# Reading a minibinder interface on a DUF6972 protein

The target was a DUF6972 domain-containing protein from Cyanophyceae.

Target sequence: MSGIDRELTLETRTSLIDKHLPGTQKAESELESEGIVHLFNDRETMERVVTEIKLRGERTGSDDLEDNYERYGLYFSEPIGYILKADGTRIPLQYGEIKIKKTTGKYHVIPRTRPRTSY

Starting binder: MTEAEQIARSFRRLRRAAPNNAEFLDTVNDHYSNYLWDGDERRTRRVLRRLIRRARRIREREQQ

Co-folded model of the target and the binder:
């Protein structure tokens, strides 16, 4: 079975949304402080990725008792984002992941290289 | 230094230890994001020990 067939509530903390959008203060601050940042191509892409994962994403991750998150994700045929390094290097990303906090049911979406496999 | 600052510093050190391994950087970022989202220090410290060992293995392979 694929997709997410229940209502999800977007995480309201803008710091978790904005840090993945190019040009935002949070993304720029994270690049400065951490030396890298994971970005979607733009907000339109982020919203399309969420829509596609809700429709046909696959549940991933382990049933590890230490993992407080449900994860659903999807590979895309073209890059949806990139890792930006402080030196300007960009590494394209083709996997989108909705991450749901089990304790609250709230979610946000991240671009990444592949599904989380383990530690 | 605060706990949060200690943890952030540890994740920055991990990123610098294997800066050309996109999969490792992705994994490190995921675990740091989890800490920022839920504040679970115990899990995060356990994860950091494992990630340090993984970074050493990556560096050893890059040296061969």
């Amino acid at each position: 079975m694929s997709g997410i067939d229940r209502e999800l509530t977007l995480e309201t903390r803008t710091s978790l949304i904005d840090k993945h959008l190019p040009g935002t203060q949070k993304a720029e601050s994270e690049l400065e402080s951490e030396g890298i940042v994971h970005l979607f191509n733009d907000r339109e892409t982020m919203e399309r990725v969420v829509t596609e994962i809700k429709l046909r994403g696959e549940r991933t991750g382990s049933d590890d008792l230490e993992d407080n998150y449900e994860r659903y994700g999807l590979y895309f045929s073209e890059p949806i984002g990139y890792i930006l390094k402080a030196d300007g290097t960009r590494i394209p990303l083709q996997y989108g992941e909705i991450k749901i906090k089990k304790t609250t049911g709230k979610y946000h979406v991240i671009p990444r290289t592949r599904p989380r496999t383990s530690y | 230094m605060t706990e949060a600052e200690q943890i952030a510093r540890s994740f920055r050190r991990l990123r610098r230890a294997a800066p050309n391994n996109a999969e490792f950087l992705d994994t490190v970022n995921d675990h740091y994001s989890n800490y920022l989202w839920d504040g679970d220090e115990r899990r995060t410290r356990r994860v950091l020990r494992r990630l340090i060992r993984r970074a050493r293995r990556i560096r050893e392979r890059e040296q061969q």

All structures and binding outcomes here were predicted by computation, and none was checked by experiment.

## The middle of helix 2

The first mutant carried D26->Q in the binder's second helix. D26 had formed a salt bridge with target R112 and hydrogen bonds with target H38 and T113, including the T113 backbone. By the model, this mutant was far less likely to bind than its parent, the starting binder. It could not be placed reliably on the target. Glutamine is longer and neutral, so it probably suited neither the spacing nor the charge of this site.

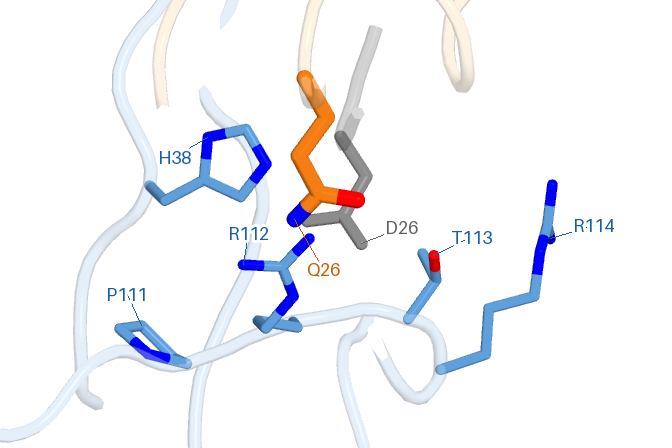
D26->Q is shown with the old side chain in gray, the new one in orange, and target H38, R112 and T113 in blue. In every panel, a dashed line is a polar contact in that particular model; only those that persist from model to model count as bonds in the text.

S33->E replaced a serine that only grazed target K19, K99 and H108. The change was expected to help, and this mutant became the parent. E33 lay against target K19, formed a salt bridge with it and hydrogen-bonded to target H20. The longer, acidic side chain apparently reached partners that serine could not engage.

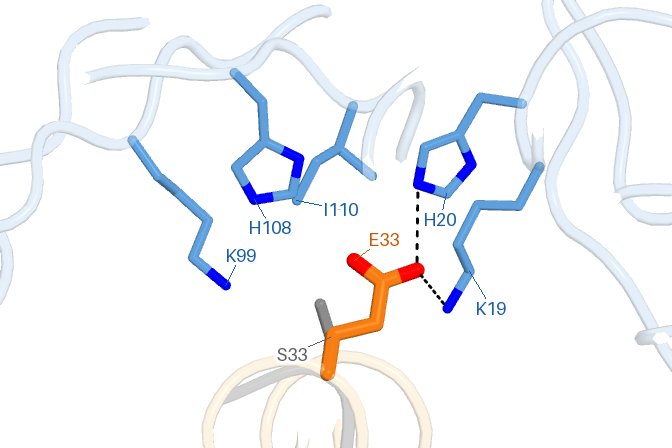
S33->E is shown near target K19, H20, K99 and H108.

L25->D + D30->S + R43->E altered three separate contacts. L25 had rested on target I36, D30 had formed salt bridges with target R71, K99, R112 and R116, and R43, in helix 3, had leaned on target E66. The combination was expected to hurt badly, and no dependable complex emerged. A carboxylate beside isoleucine or glutamate would plausibly be unfavorable, but the three effects could not be separated.

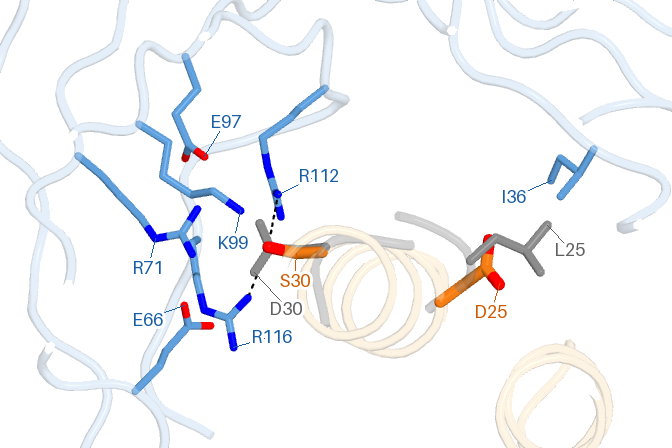
D30->S and L25->D are shown with target I36, R71, K99, R112 and R116.

N34->D changed an amide to an acid of nearly the same shape. N34 had hydrogen-bonded to target K99 and met target Y69 through packing and a backbone hydrogen bond. Predicted binding became much less likely, with no clear docking position. An acid near lysine looks attractive, but this one sat a helical turn from the binder's own D30, and the two charges may have been poor neighbors.

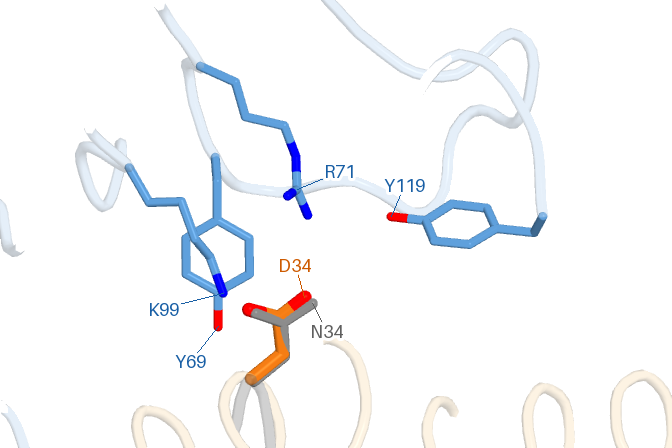
N34->D is overlaid on the parent's pose beside target Y69, R71 and K99.

## The hydrophobic contacts and their neighbors

In A22->M + D30->E + W37->E, the alanine had touched target I91 and the aspartate had faced the target's basic cluster. W37 had nestled among target L16, Y69, K99, K101, K106, Y107 and H108, with a hydrogen bond to E11 and a backbone hydrogen bond to K101. The model judged the mutant less likely to bind than the parent.

The binder docked differently: M22 met target N68, its new E30 paired with target K19, and E37 reached target H38, I83, R112 and T113. E37 thus took over much of the site used by D26, suggesting that this site attracts a carboxylate.

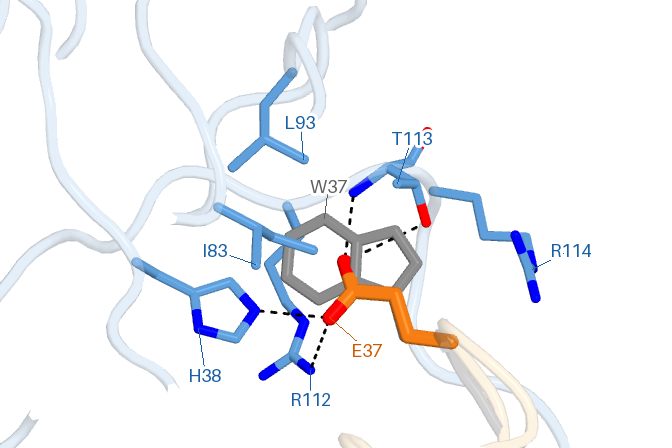
W37->E is shown near target H38, I83, R112 and T113, with the parent overlaid on the mutant's pose.

L25->V shortened the side chain resting on target I36. This small change was expected to hurt greatly, and the model found no reliable arrangement of the two chains. Valine has less reach than leucine and is less favorable in a helix, and either property could have mattered.

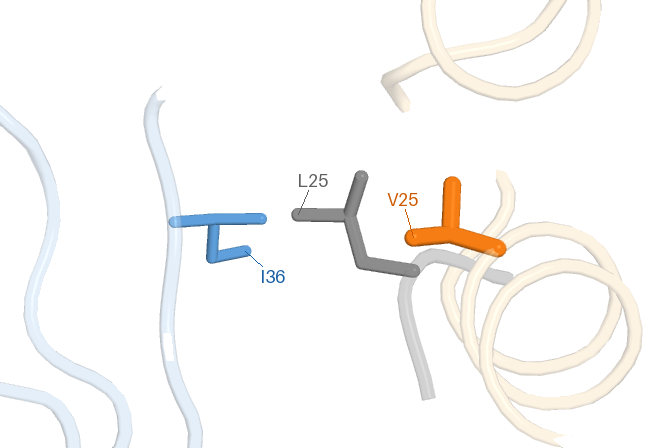
L25->V is shown beside target I36.

R15->D + D26->I + Y32->I spanned two helices. R15, in helix 1, had touched target I36 and formed a salt bridge with target E34, on which Y32 also rested. D26 had held target H38, R112 and T113. The mutant was far less likely to bind, by the model, and its placement was uncertain. Reversing a charge beside glutamate and putting a hydrocarbon into a polar network were both plausible costs.

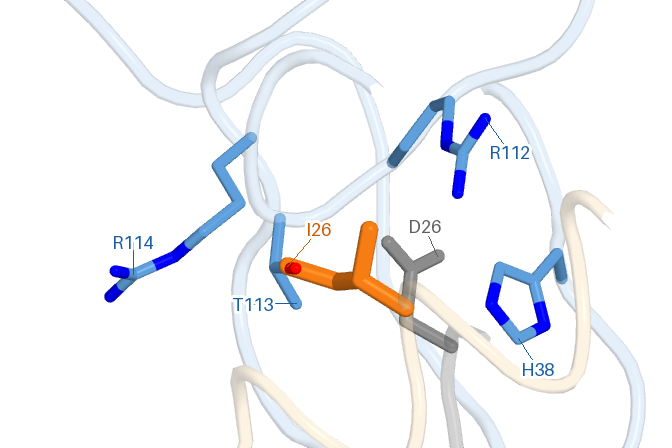
D26->I is overlaid on the parent's pose near target H38, R112 and T113.

W37->E was then made alone, removing the indole from the pocket around target L16, Y69, K101 and H108. The predicted chance of binding fell steeply, and no convincing complex remained. Although lysines border this pocket, a negative charge apparently could not replace a broad ring that packs against both aromatic groups and the carbon stems of lysines.

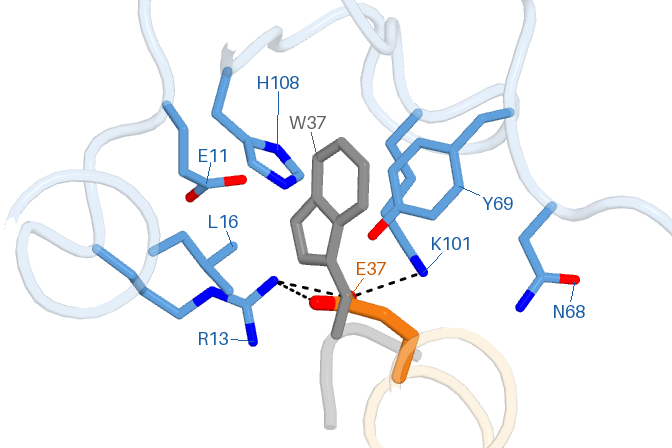
W37->E is shown among target E11, L16, Y69, K101 and H108.

## The basic cluster and the polar rim

D30->L + R43->K + R46->K exchanged the aspartate facing target R71, K99, R112 and R116, along with two helix 3 arginines. R43 had touched target E66, while R46 had no consistent partner in this parent. The model expected a large loss and gave no trustworthy placement. Leucine among so many charged groups was a likely burden, though the lysines may have contributed.

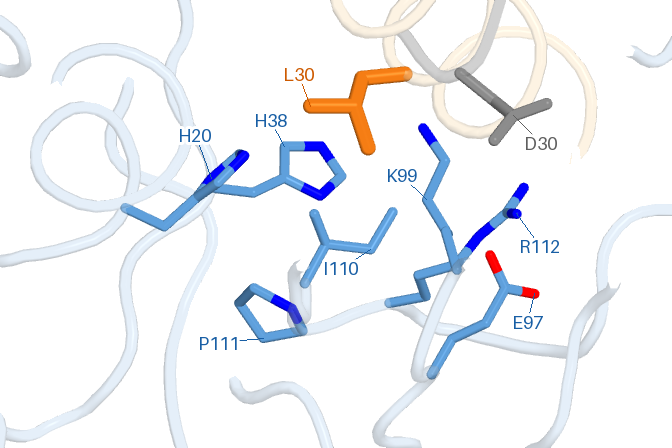
D30->L is shown near target E97, K99 and R112.

D38->F put an aromatic ring where aspartate had hydrogen-bonded to target Y69. It was expected to hurt severely. The binder shifted, with F38 lying against target K85 and I91. Binder R12 lost its packing and salt bridge with target E34, and D30 no longer packed against target R112. The ring seemingly found a hydrophobic partner at the expense of the existing interface.

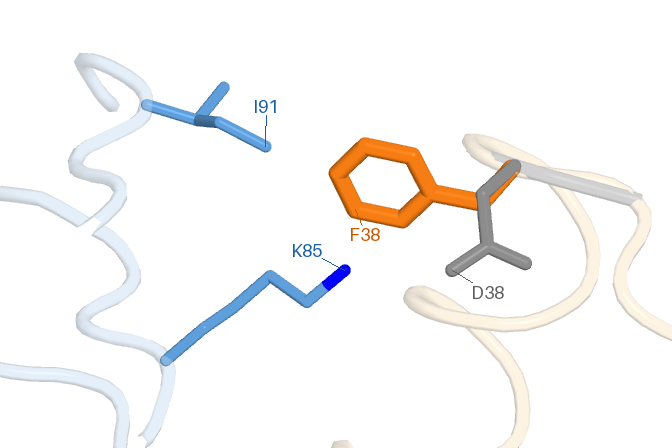
D38->F is shown beside target K85 and I91, with the parent overlaid on the mutant's pose.

E23->D + Y32->Q + D38->N kept all three positions capable of hydrogen bonding. E23 had paired with target R114, Y32 had rested on target E34, and D38 had bonded to target Y69. By the model, binding was much less likely.

D23 kept the salt bridge and added a hydrogen bond to target T113, but Q32 and N38 only brushed target E34 and N68, respectively. The binder also moved, losing the R12 salt bridge to target E34 and the packing of A22 and D26 on target I91 and T113. These losses together probably outweighed the added bond.

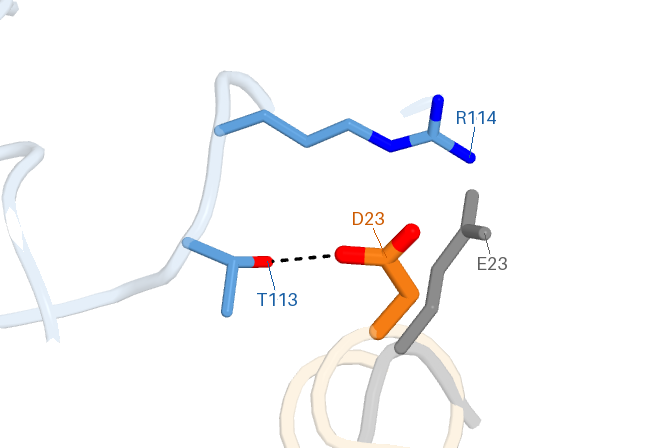
E23->D is shown with target T113 and R114.

## The surface around target E34 and I36

Y32->R placed a positive charge where tyrosine had lain against target E34. This mutant was more likely to bind, by the model, and became the parent, carrying both E33 and R32. Arginine preserved the packing and added salt bridges to target E30 and E34. That charge pairing apparently outweighed the nearness of target K19 and the loss of some other contacts, including the D26 hydrogen bond to target H38 and the R50 salt bridge to target D64.

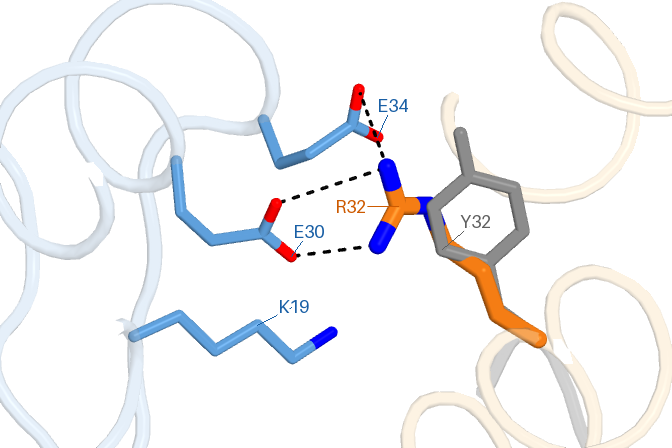
Y32->R is shown with target K19, E30 and E34.

L25->V was repeated in this parent, where leucine still touched target I36. Again it was expected to hurt greatly. This time the complex could be inspected: V25 scarcely reached I36, although binder R12 regained packing on target E34. The two valine mutants together suggested that position 25 needed leucine's reach.

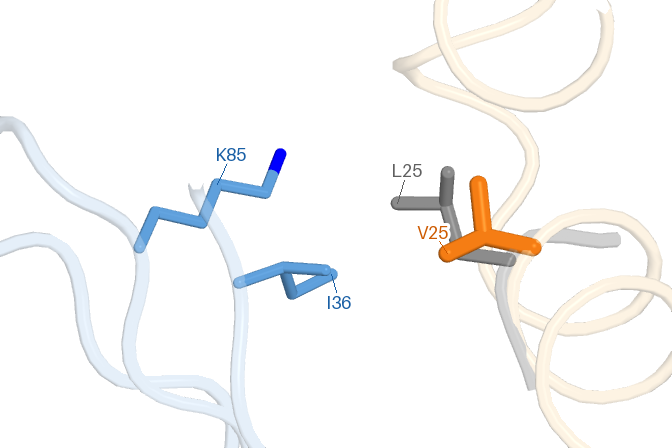
L25->V is shown near target I36 and K85.

## Helix 2 against target Y69 and the basic cluster

D26->Y + N34->F + W37->A redistributed aromatic bulk along helix 2. D26 had engaged target H38, R112 and T113, N34 had bonded to target Y69 and K99, and W37 had filled the pocket by target L16 and H108. The mutant was predicted to be far less likely to bind and had no well-defined position. This agreed with the single changes at these sites, without showing which loss mattered most.

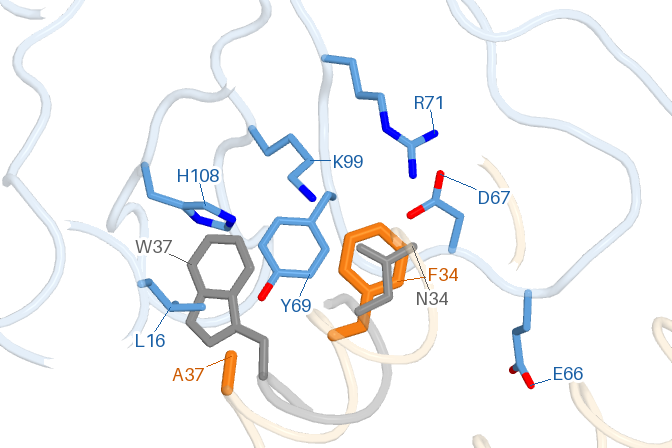
W37->A and N34->F are shown with target L16, Y69, R71, K99 and H108.

A22->P + E33->D + N34->D changed the residues that had contacted, in turn, target I91, target K19 and H20, and target Y69 and K99. The set was expected to hurt, so the parent stayed.

P22 still touched I91, and D34 kept its Y69 contacts while forming salt bridges with target R71, K99 and R116. D33 retained the K19 bridge but lost the H20 bond and sat near the like charge of target E30. The shorter acid, the proline in a helix, or the pairing of binder D30 with D34 could each have offset the new bridges.

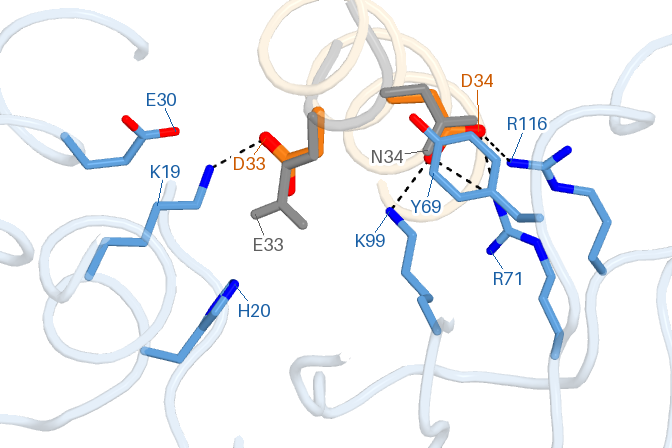
N34->D and E33->D are shown with target K19, H20, E30, Y69, R71, K99 and R116.

A8->E + D30->S + N34->D involved a helix 1 alanine with no regular target contact, the aspartate then bridging target R71, K99 and R112, and the asparagine beside target Y69 and K99. The model rated this mutant more likely to bind, and all three changes were kept.

D34 formed salt bridges with target R71, K99 and R116, while S30 hydrogen-bonded to target R112 and R116. Binder D26 regained its bond to target H38, and D40 gained one to target N68. E8 lay near the like charge of target E34, which explained no benefit. Both earlier N34->D mutants had retained D30, so moving the charge along the helix may have been better than doubling it. No mutant isolated that exchange.

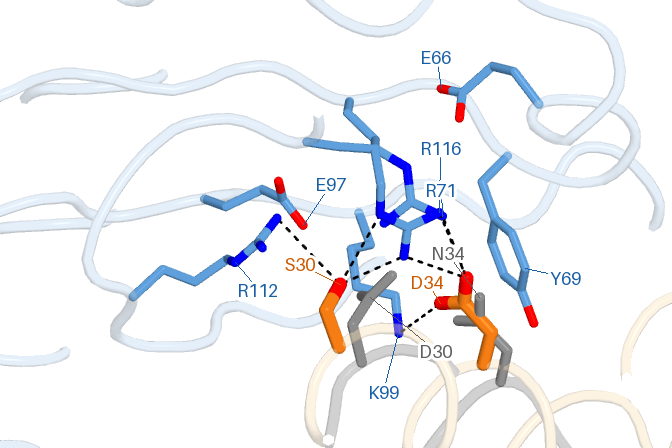
D30->S and N34->D are shown with target Y69, R71, K99, R112 and R116.

## The whole interface

The best design combined A8->E + D30->S + Y32->R + S33->E + N34->D. By the model, it was far more likely to bind than the starting binder, and its interface was predicted with confidence.

Final binder: MTEAEQIERSFRRLRRAAPNNAEFLDTVNSHREDYLWDGDERRTRRVLRRLIRRARRIREREQQ

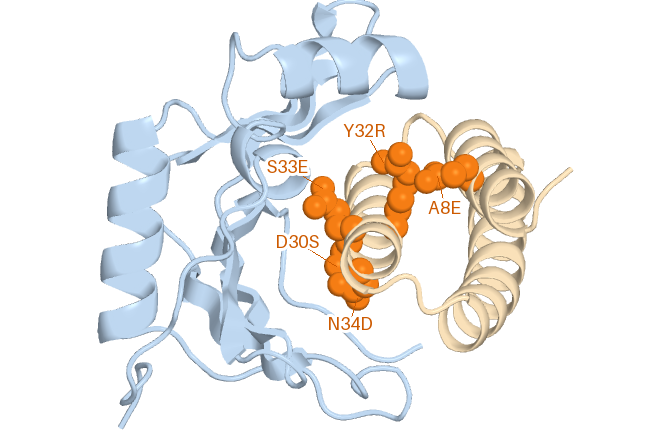
The final complex is shown with the target in pale blue, the binder in pale orange, and side chains that differ from the start as orange spheres.

The predictions favored an interface carried mainly by binder helix 2. They favored tryptophan at 37 for the pocket around target L16, Y69 and H108, leucine at 25 to reach target I36, and aspartate at 26 for target H38, R112 and T113. Long charged side chains suited the rim: arginine at 32 for target E30 and E34, and glutamate at 33 for target K19 and H20. Aspartate at 38, bonded to target Y69, was also worth keeping. Against the target's basic cluster, the preferred arrangement was aspartate at 34 with serine at 30, though that evidence came from a combined change.

The predictions argued against shortening L25, replacing D26 or W37, placing a bulky aromatic at 38, and carrying aspartates at both 30 and 34. They favored added charge pairs that left the hydrophobic anchors and the binder's position on the target intact.